# Reshaping a nanobody against a calponin-homology domain

The target was a calponin-homology (CH) domain-containing protein from Euthyneura, possibly just one domain of it.

Target sequence: MAENRAKKSGLGADIEKKLEYRYDQEEAAGTMTAVMNWVNAVTAGEHEPIANQSQKELHRALRDGVMLCKLINKLLASEGKNKVSFQKKVASPFVAMGNIESYNKGAAEYGLSKEFLFQSGDLWEGRKGPFLNVINGIHSLGFLANSKGFQPAYTGQQTKLLDLE

Starting nanobody, 118 residues: EVQLVESGGGLVQPGGSLRLSCAASDYTISNMRVGWYRQAPGKGREFVAAISTLGSTMYADSVKGRFTISRDNSKNTVYLQMNSLRAEDTAVYYCAAAQVGNFVLEYWGQGTQVTVSS

In silico complex, binder last:
């Protein structure tokens, strides 16, 4: 009789695997490509573009919060709203945390709902499951920007959520 | 004017635990980002952990999984729980803070010594 001692069957591990599966579904649906293209287009001429849609490259490009602050400042400026402060030279994770907080503040001011604001650790740590929060946040921001007539338009598509068993 | 006071340092054996506290007097830290830095003898000051005003956390790779930063705004205090301590964690640990929207660390504590020794 094989008694399965649950070596790694904790609730947290099960949830993380399901989040990673959802990340893969969004990537297959083209969401990461749409996010990359839009962020690159909005920040063109002001920031080095994201080179590809891989999770590793998205993490590297977005990790310090600089590109995200530039993105939200373009959106805020299009509505005549005050830009958020951020640091282009990120000498420490503490500065990166400040940039990510500024992004979240600006996104909220632009009208993004609180559930689409991500935590600093979701971005900084780069774990695939929590990183989906970052992608979903930018994805939702893109739809919000479209609803306000912002150009260039976000081209991502709504993805049907899979039920978790 | 704002003073940060670290406490909880000491001598501990490898594998042991310590909890550092960073308390502020005469100032509410609930609207500040708070970080822990450490400095080993002859080395520069290095980032350990940070916590945002909303409770988001960041960690240096060298301490991730072993250290936990937390805040209790009702006690105006930030904590660093240090588990599975190693000799290389020996350092003076400093608490530092900056207000929301300010990226320069404005306030530093005087430090508390942590020594991990067999």
């Amino acid at each position: 009789m094989a008694e399965n001692r649950a070596k790694k069957s904790g609730l947290g591990a099960d949830i993380e695997k399901k989040l990673e599966y959802r990340y893969d579904q969004e990537e297959a649906a083209g969401t990461m490509t749409a996010v990359m293209n839009w962020v690159n287009a909005v920040t063109a001429g002001e920031h080095e573009p994201i080179a590809n849609q891989s999770q590793k490259e998205l993490h590297r490009a977005l990790r310090d919060g600089v590109m995200l602050c530039k993105l939200i400042n373009k959106l805020l400026a299009s509505e005549g709203k005050n830009k958020v402060s951020f640091q282009k030279k990120v000498a420490s994770p503490f500065v990166a945390m400040g940039n990510i907080e500024s992004y979240n503040k600006g996104a909220a001011e632009y009208g993004l709902s609180k559930e689409f604001l991500f935590q600093s650790g979701d971005l900084w740590e780069g774990r695939k499951g929590p990183f989906l929060n970052v992608i979903n946040g930018i994805h939702s921001l893109g739809f919000l920007a479209n609803s306000k007539g912002f150009q260039p338009a976000y081209t991502g598509q709504q993805t049907k959520l899979l039920d978790l068993e | 004017e704002v003073q940060l006071v670290e406490s909880g340092g000491g001598l501990v054996q490898p594998g042991g635990s310590l909890r550092l506290s960073c308390a502020a007097s005469d100032y509410t830290i609930s609207n500040m980002r708070v970080g822990w830095y450490r400095q080993a003898p002859g080395k520069g000051r290095e980032f350990v952990a940070a916590i945002s005003t909303l409770g988001s956390t960041m960690y240096a790779d060298s301490v991730k999984g072993r250290f936990t930063i937390s805040r209790d705004n009702s006690k105006n205090t930030v904590y660093l729980q240090m588990n599975s301590l190693r000799a290389e964690d020996t350092a003076v640990y400093y608490c530092a803070a900056a207000q929301v929207g300010n990226f320069v660390l404005e306030y530093w504590g005087q430090g508390t010594q942590v020594t991990v020794s067999s």

The starting design sat against a largely helical surface. Its Arg33, Ala50, Ala98 and Leu105 gathered around the target's Phe94. CDR2 lay across the target's Met97 and reached toward Ser120 and Trp124, while Phe103 in CDR3 rested against the target loop from Ser85 to Gln87. Numbering is sequential along each chain, not an antibody scheme, and every substitution is in the binder. All structures and binding effects here were computed, not measured.

Round 1. I'd call Val34Ile neutral for predicted binding. This CDR1 position only grazed the target's Phe94, and an extra carbon did not change that. The starting sequence remained the working design.

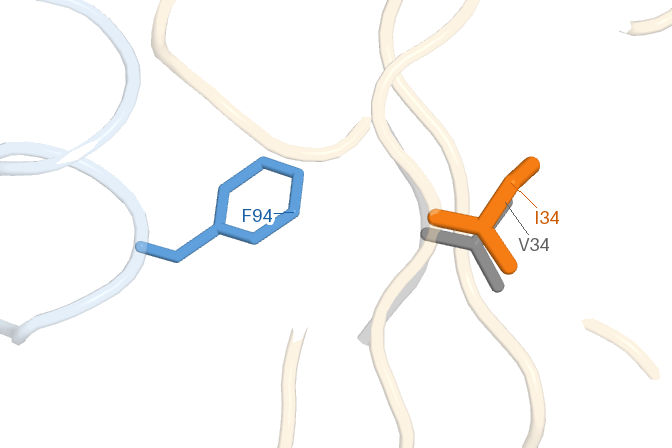
Val34Ile beside the target's Phe94, with the old side chain in gray, the new in orange and target residues in blue. The close-ups each come from a single predicted structure, whose polar contacts are dashed; some don't hold up in repeat predictions, and the text doesn't count them.

Round 2. Consider Leu105Phe, which worsened predicted binding. Both side chains packed against the target's Phe94 from CDR3, so the contacts offer no clear explanation. The rigid ring may have fitted less comfortably. Leucine stayed.

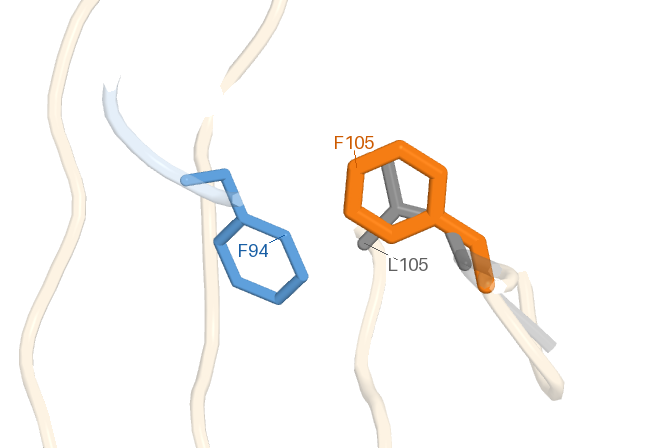
Leu105Phe next to the target's Phe94.

Round 3. With Met58Trp, predicted binding came out far weaker than for the working design. The CDR2 methionine had nestled among the target's Pro93, Ala96, Met97, Ser120 and Trp124. With tryptophan, the complex could not be modelled reliably, perhaps because the double ring was too bulky for that space. It was discarded.

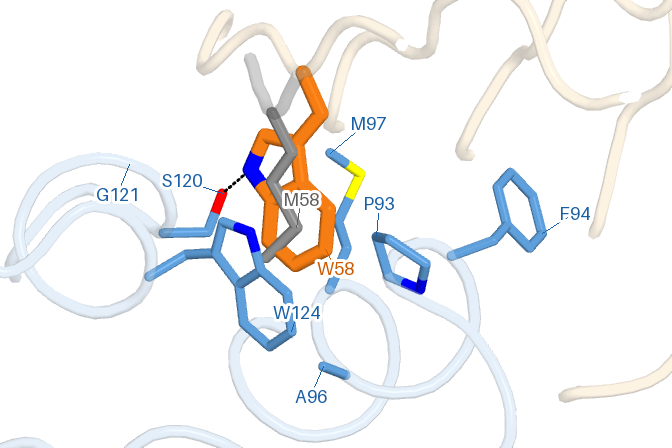
Met58Trp among the target's Pro93, Phe94, Ala96, Met97, Ser120, Gly121 and Trp124.

Round 4. Val34His/Tyr59Leu made no real difference to predicted complex formation. Histidine brushed the target's Phe94 as valine had. In CDR2, Tyr59 had skimmed the target's Trp124 and Glu125, and leucine skimmed only Glu125. Both positions seemed peripheral, and neither substitution was kept.

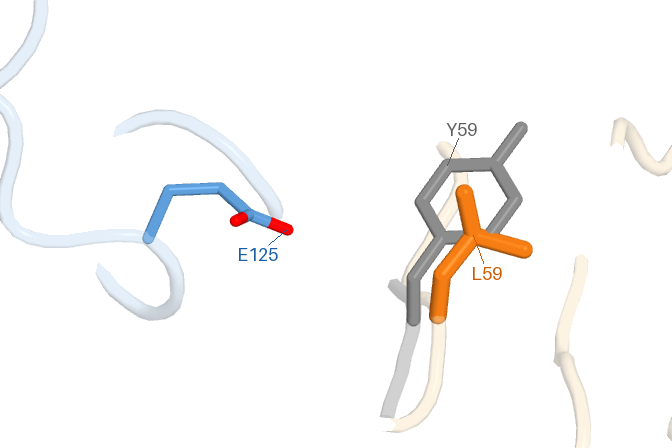
Tyr59Leu near the target's Glu125.

Round 5. I'd call Leu54Ser a winner for predicted binding. Neither residue made lasting contact with the target, so the interface does not explain the gain. Replacing a greasy CDR2 side chain with a small polar one may have suited a position facing water. Ser54 joined the working design.

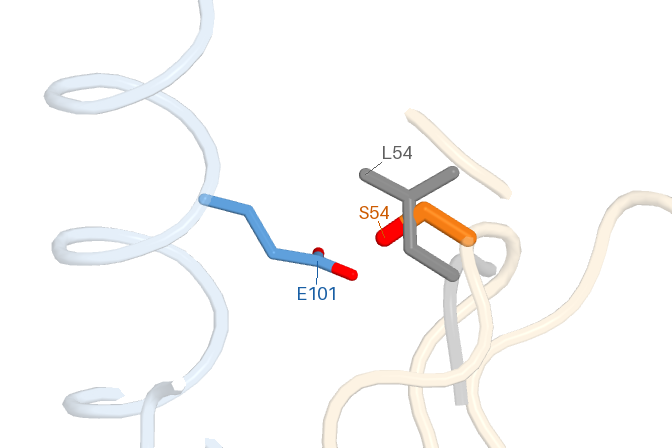
Leu54Ser with the target's Glu101.

Round 6. Next came Gln99Arg, which improved predicted binding. It added a positive charge to CDR3, but neither side chain engaged the target consistently, leaving the cause unclear. Arg99 was carried forward.

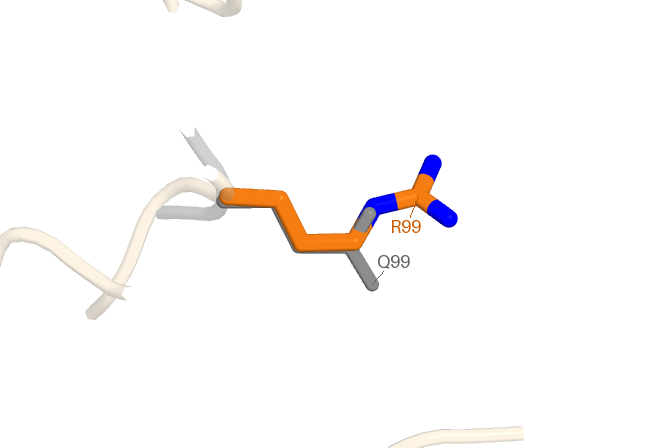
Gln99Arg, with no target residue close enough to draw.

Round 7. With Ser56Asn/Phe103Thr, modelled binding came out far weaker. Asn56 still packed on the target's Gln119 but lacked serine's hydrogen bond to the Ser120 backbone. Thr103 hydrogen-bonded to the target's Gln87, yet gave up the ring's packing on Ser85 and Asn99. The binder also lost a backbone bond from Thr57 to the target's Gly121, and Lys64's contact with the target's Glu125. New packing by its Phe47 and Val104 evidently did not compensate. Either substitution could have been responsible, and both were dropped.

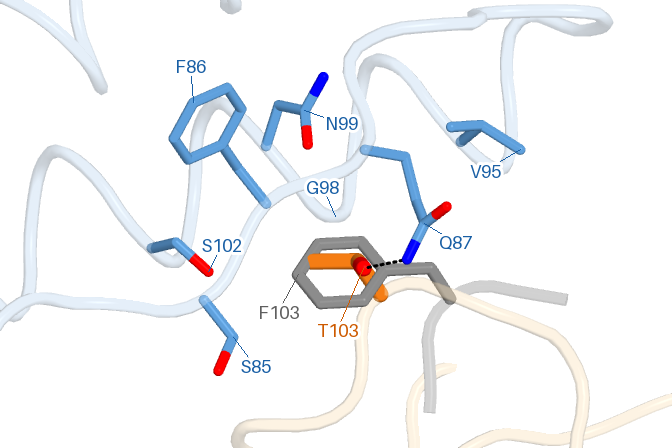
Phe103Thr beside target residues including Ser85, Phe86, Gln87, Gly98 and Asn99.

Round 8. Thr28Ser/Gly101Asn brought a predicted gain in complex formation. Neither position, in CDR1 and CDR3 respectively, held a steady target contact before or after. Elsewhere, the binder's Met58 picked up packing on the target's Ser120, while Arg33 lost its hydrogen bond to the target's Phe94 backbone. That trade does not clearly account for the result. Both substitutions were kept.

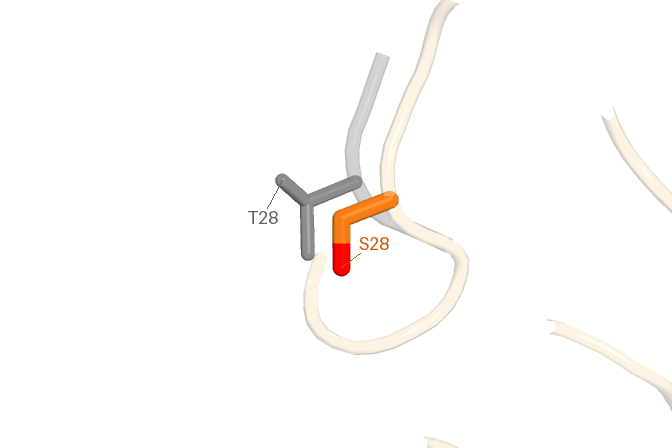
Thr28Ser, with no target residue near enough to show.

Round 9. I'd count Ser52Gly/Met58Ile as a winner for predicted binding. Glycine surrendered serine's packing on the target's Met97 and Glu101, along with a hydrogen bond to that glutamate. However, the backbone of the binder's Thr53 now bonded to Glu101, suggesting that the loop had room to settle differently. Ile58 let go of the target's Pro93 but retained Met97, Ser120 and Trp124, a fitting setting for a compact hydrophobic side chain. The pair entered the working design, sharing the credit.

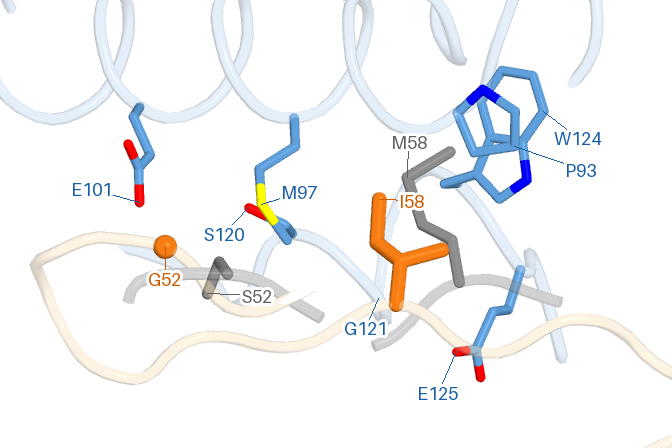
Ser52Gly/Met58Ile with target residues including Pro93, Met97, Glu101, Ser120 and Trp124.

Round 10. Consider Leu105Lys/Glu106Gln, which strengthened predicted binding. Lys105 left the target's Phe94, and its neighbor, now an uncharged glutamine, packed there instead. The binder's Tyr37 also reached that ring, and Arg33 regained its bond to the Phe94 backbone. Arg33 lost its packing and salt bridge with the target's Glu101, to which Thr53 gained another hydrogen bond, while Ser56 lost a bond to the target's Gln119. A better arrangement around Phe94 plausibly outweighed those losses. Both substitutions stayed.

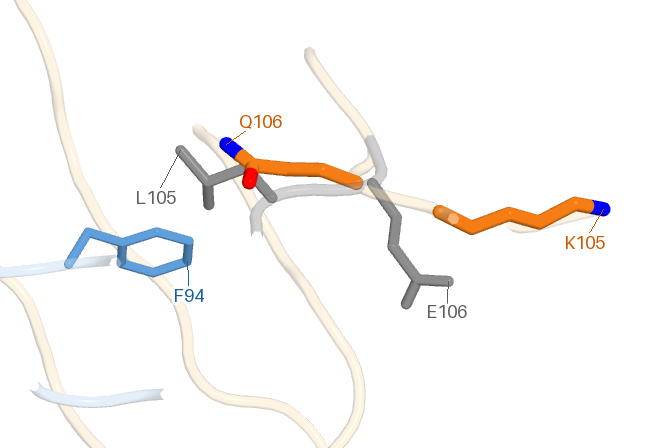
Leu105Lys/Glu106Gln near the target's Phe94, with the old binder laid onto the new pose.

Round 11. With Asn101Leu, predicted binding came out weaker. By now the binder's Asn101 packed on the target's Val84, Ser85 and Lys105, and hydrogen-bonded to the Ser85 backbone. Leucine packed on Val84, Ser102 and Lys105 but had no polar group to make that bond. The binder's Thr53 also lost a hydrogen bond to the target's Glu101. These polar losses probably mattered, and asparagine was retained.

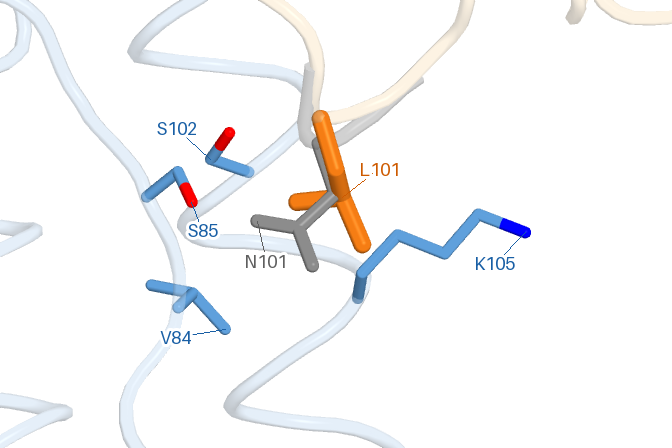
Asn101Leu among the target's Val84, Ser85, Ser102 and Lys105.

Round 12. The predicted consequence of Val34Ile/Phe103Leu was a loss in complex formation. Ile34 again only grazed the target's Phe94. Leu103 kept most of the ring's contacts but missed the target's Asn99. Although Arg33 gained packing on the target's Glu101, Thr53 lost a bond to it, and the binder's Asn101 lost its Val84 packing and Ser85 backbone bond. Since Val34Ile alone had been neutral earlier, losing the ring was the likelier cause. The pair was rejected.

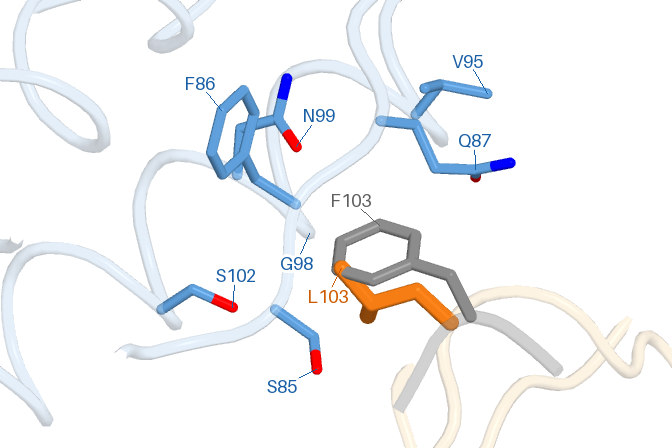
Phe103Leu beside target residues including Ser85, Phe86, Gln87, Gly98 and Asn99.

Round 13. I'd call Ser54Tyr/Asn101Gln a loser for predicted binding. Ser54 had acquired a hydrogen bond to the target's Gln119, which tyrosine gave up while only brushing the target's Glu101. The longer Gln101 preserved the bond to the target's Ser85 backbone but lost packing on Ser85 and Lys105. Thr53 again shed a bond to the target's Glu101. Preserving the Ser85 bond was not enough for this pair, and neither substitution was kept.

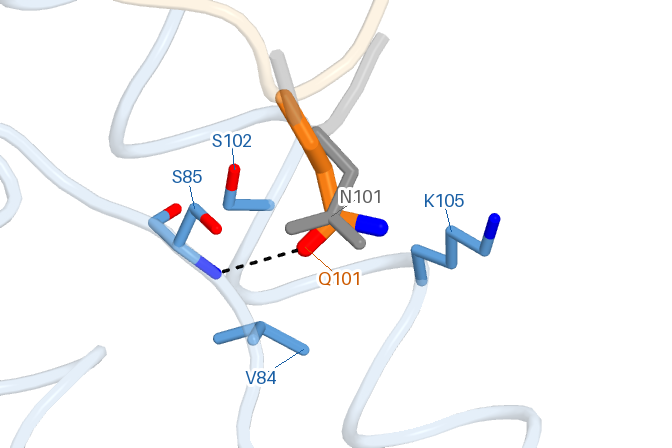
Asn101Gln with the target's Val84, Ser85, Ser102 and Lys105.

Round 14. Then came Val100Ile/Asn101Ser, which worsened predicted binding. Like valine, Ile100 hardly reached the target's Glu101 and Lys105. Ser101 found a hydrogen bond to the target's Ser102 but abandoned all of asparagine's contacts, possibly because it was too short. The same Thr53 bond disappeared too. The working design was unchanged.

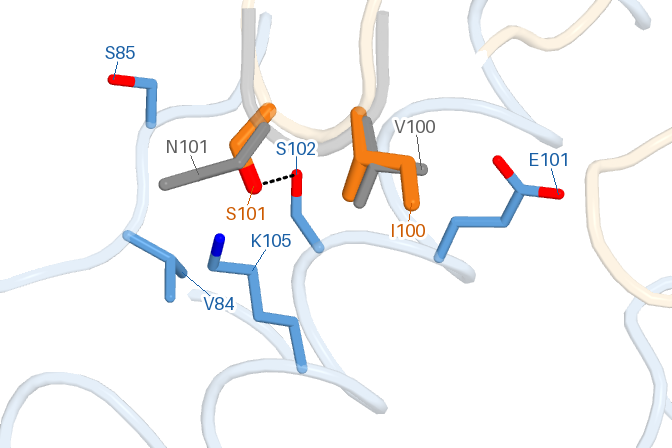
Val100Ile/Asn101Ser near the target's Val84, Ser85, Glu101, Ser102 and Lys105.

Round 15. With Val34Phe/Val100Tyr, predicted binding came out about equal to the working design's. Phe34 still only skimmed the target's Phe94. Tyr100 packed on the target's Glu101 and Lys105, and Thr53 added packing on that glutamate, but the binder's Asn101 lost the target's Val84. The extra contact brought no clear benefit, and the pair was set aside.

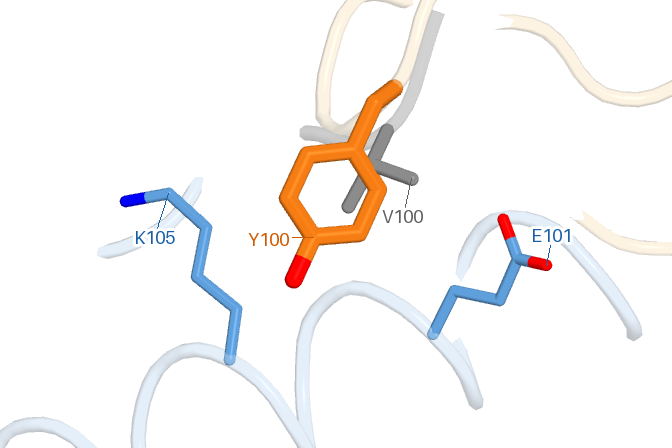
Val100Tyr beside the target's Glu101 and Lys105.

The best design overall was the one from round 10, carrying Thr28Ser/Ser52Gly/Leu54Ser/Met58Ile/Gln99Arg/Gly101Asn/Leu105Lys/Glu106Gln. Its predicted binding was far better than the starting design's, and its interface was modelled with confidence.

Final sequence: EVQLVESGGGLVQPGGSLRLSCAASDYSISNMRVGWYRQAPGKGREFVAAIGTSGSTIYADSVKGRFTISRDNSKNTVYLQMNSLRAEDTAVYYCAAARVNNFVKQYWGQGTQVTVSS

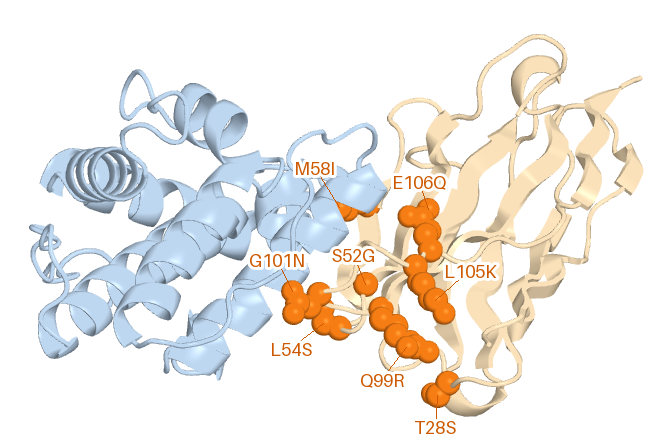
The final complex, with the target in pale blue, the binder in pale orange and side chains that differ from the start as orange spheres.

So what did this target want? The predictions favored surrounding its Phe94 with aromatic and aliphatic surfaces, supplied by the binder's Arg33, Tyr37, Phe47, Ala50, Ala98 and Gln106. Against the target's Met97 and Trp124, they favored a medium-sized hydrophobic residue at binder position 58. Along the target's Val84 to Gln87 loop, they favored an aromatic ring at binder position 103 and asparagine's short amide at 101.

In CDR2, they favored small residues: Gly52, followed by Thr53, Ser54 and Ser56, which hydrogen-bonded to the target's Glu101, Gln119 and Gly121 backbone respectively. The framework's Lys64 added a salt bridge to the target's Glu125, while binder position 34 appeared tolerant. The predictions argued against tryptophan at binder position 58, phenylalanine at 105 and leucine at 101. With less certainty, because those substitutions came in pairs, they also discouraged shrinking Phe103, enlarging Ser54 or Ser56, and lengthening or shortening Asn101.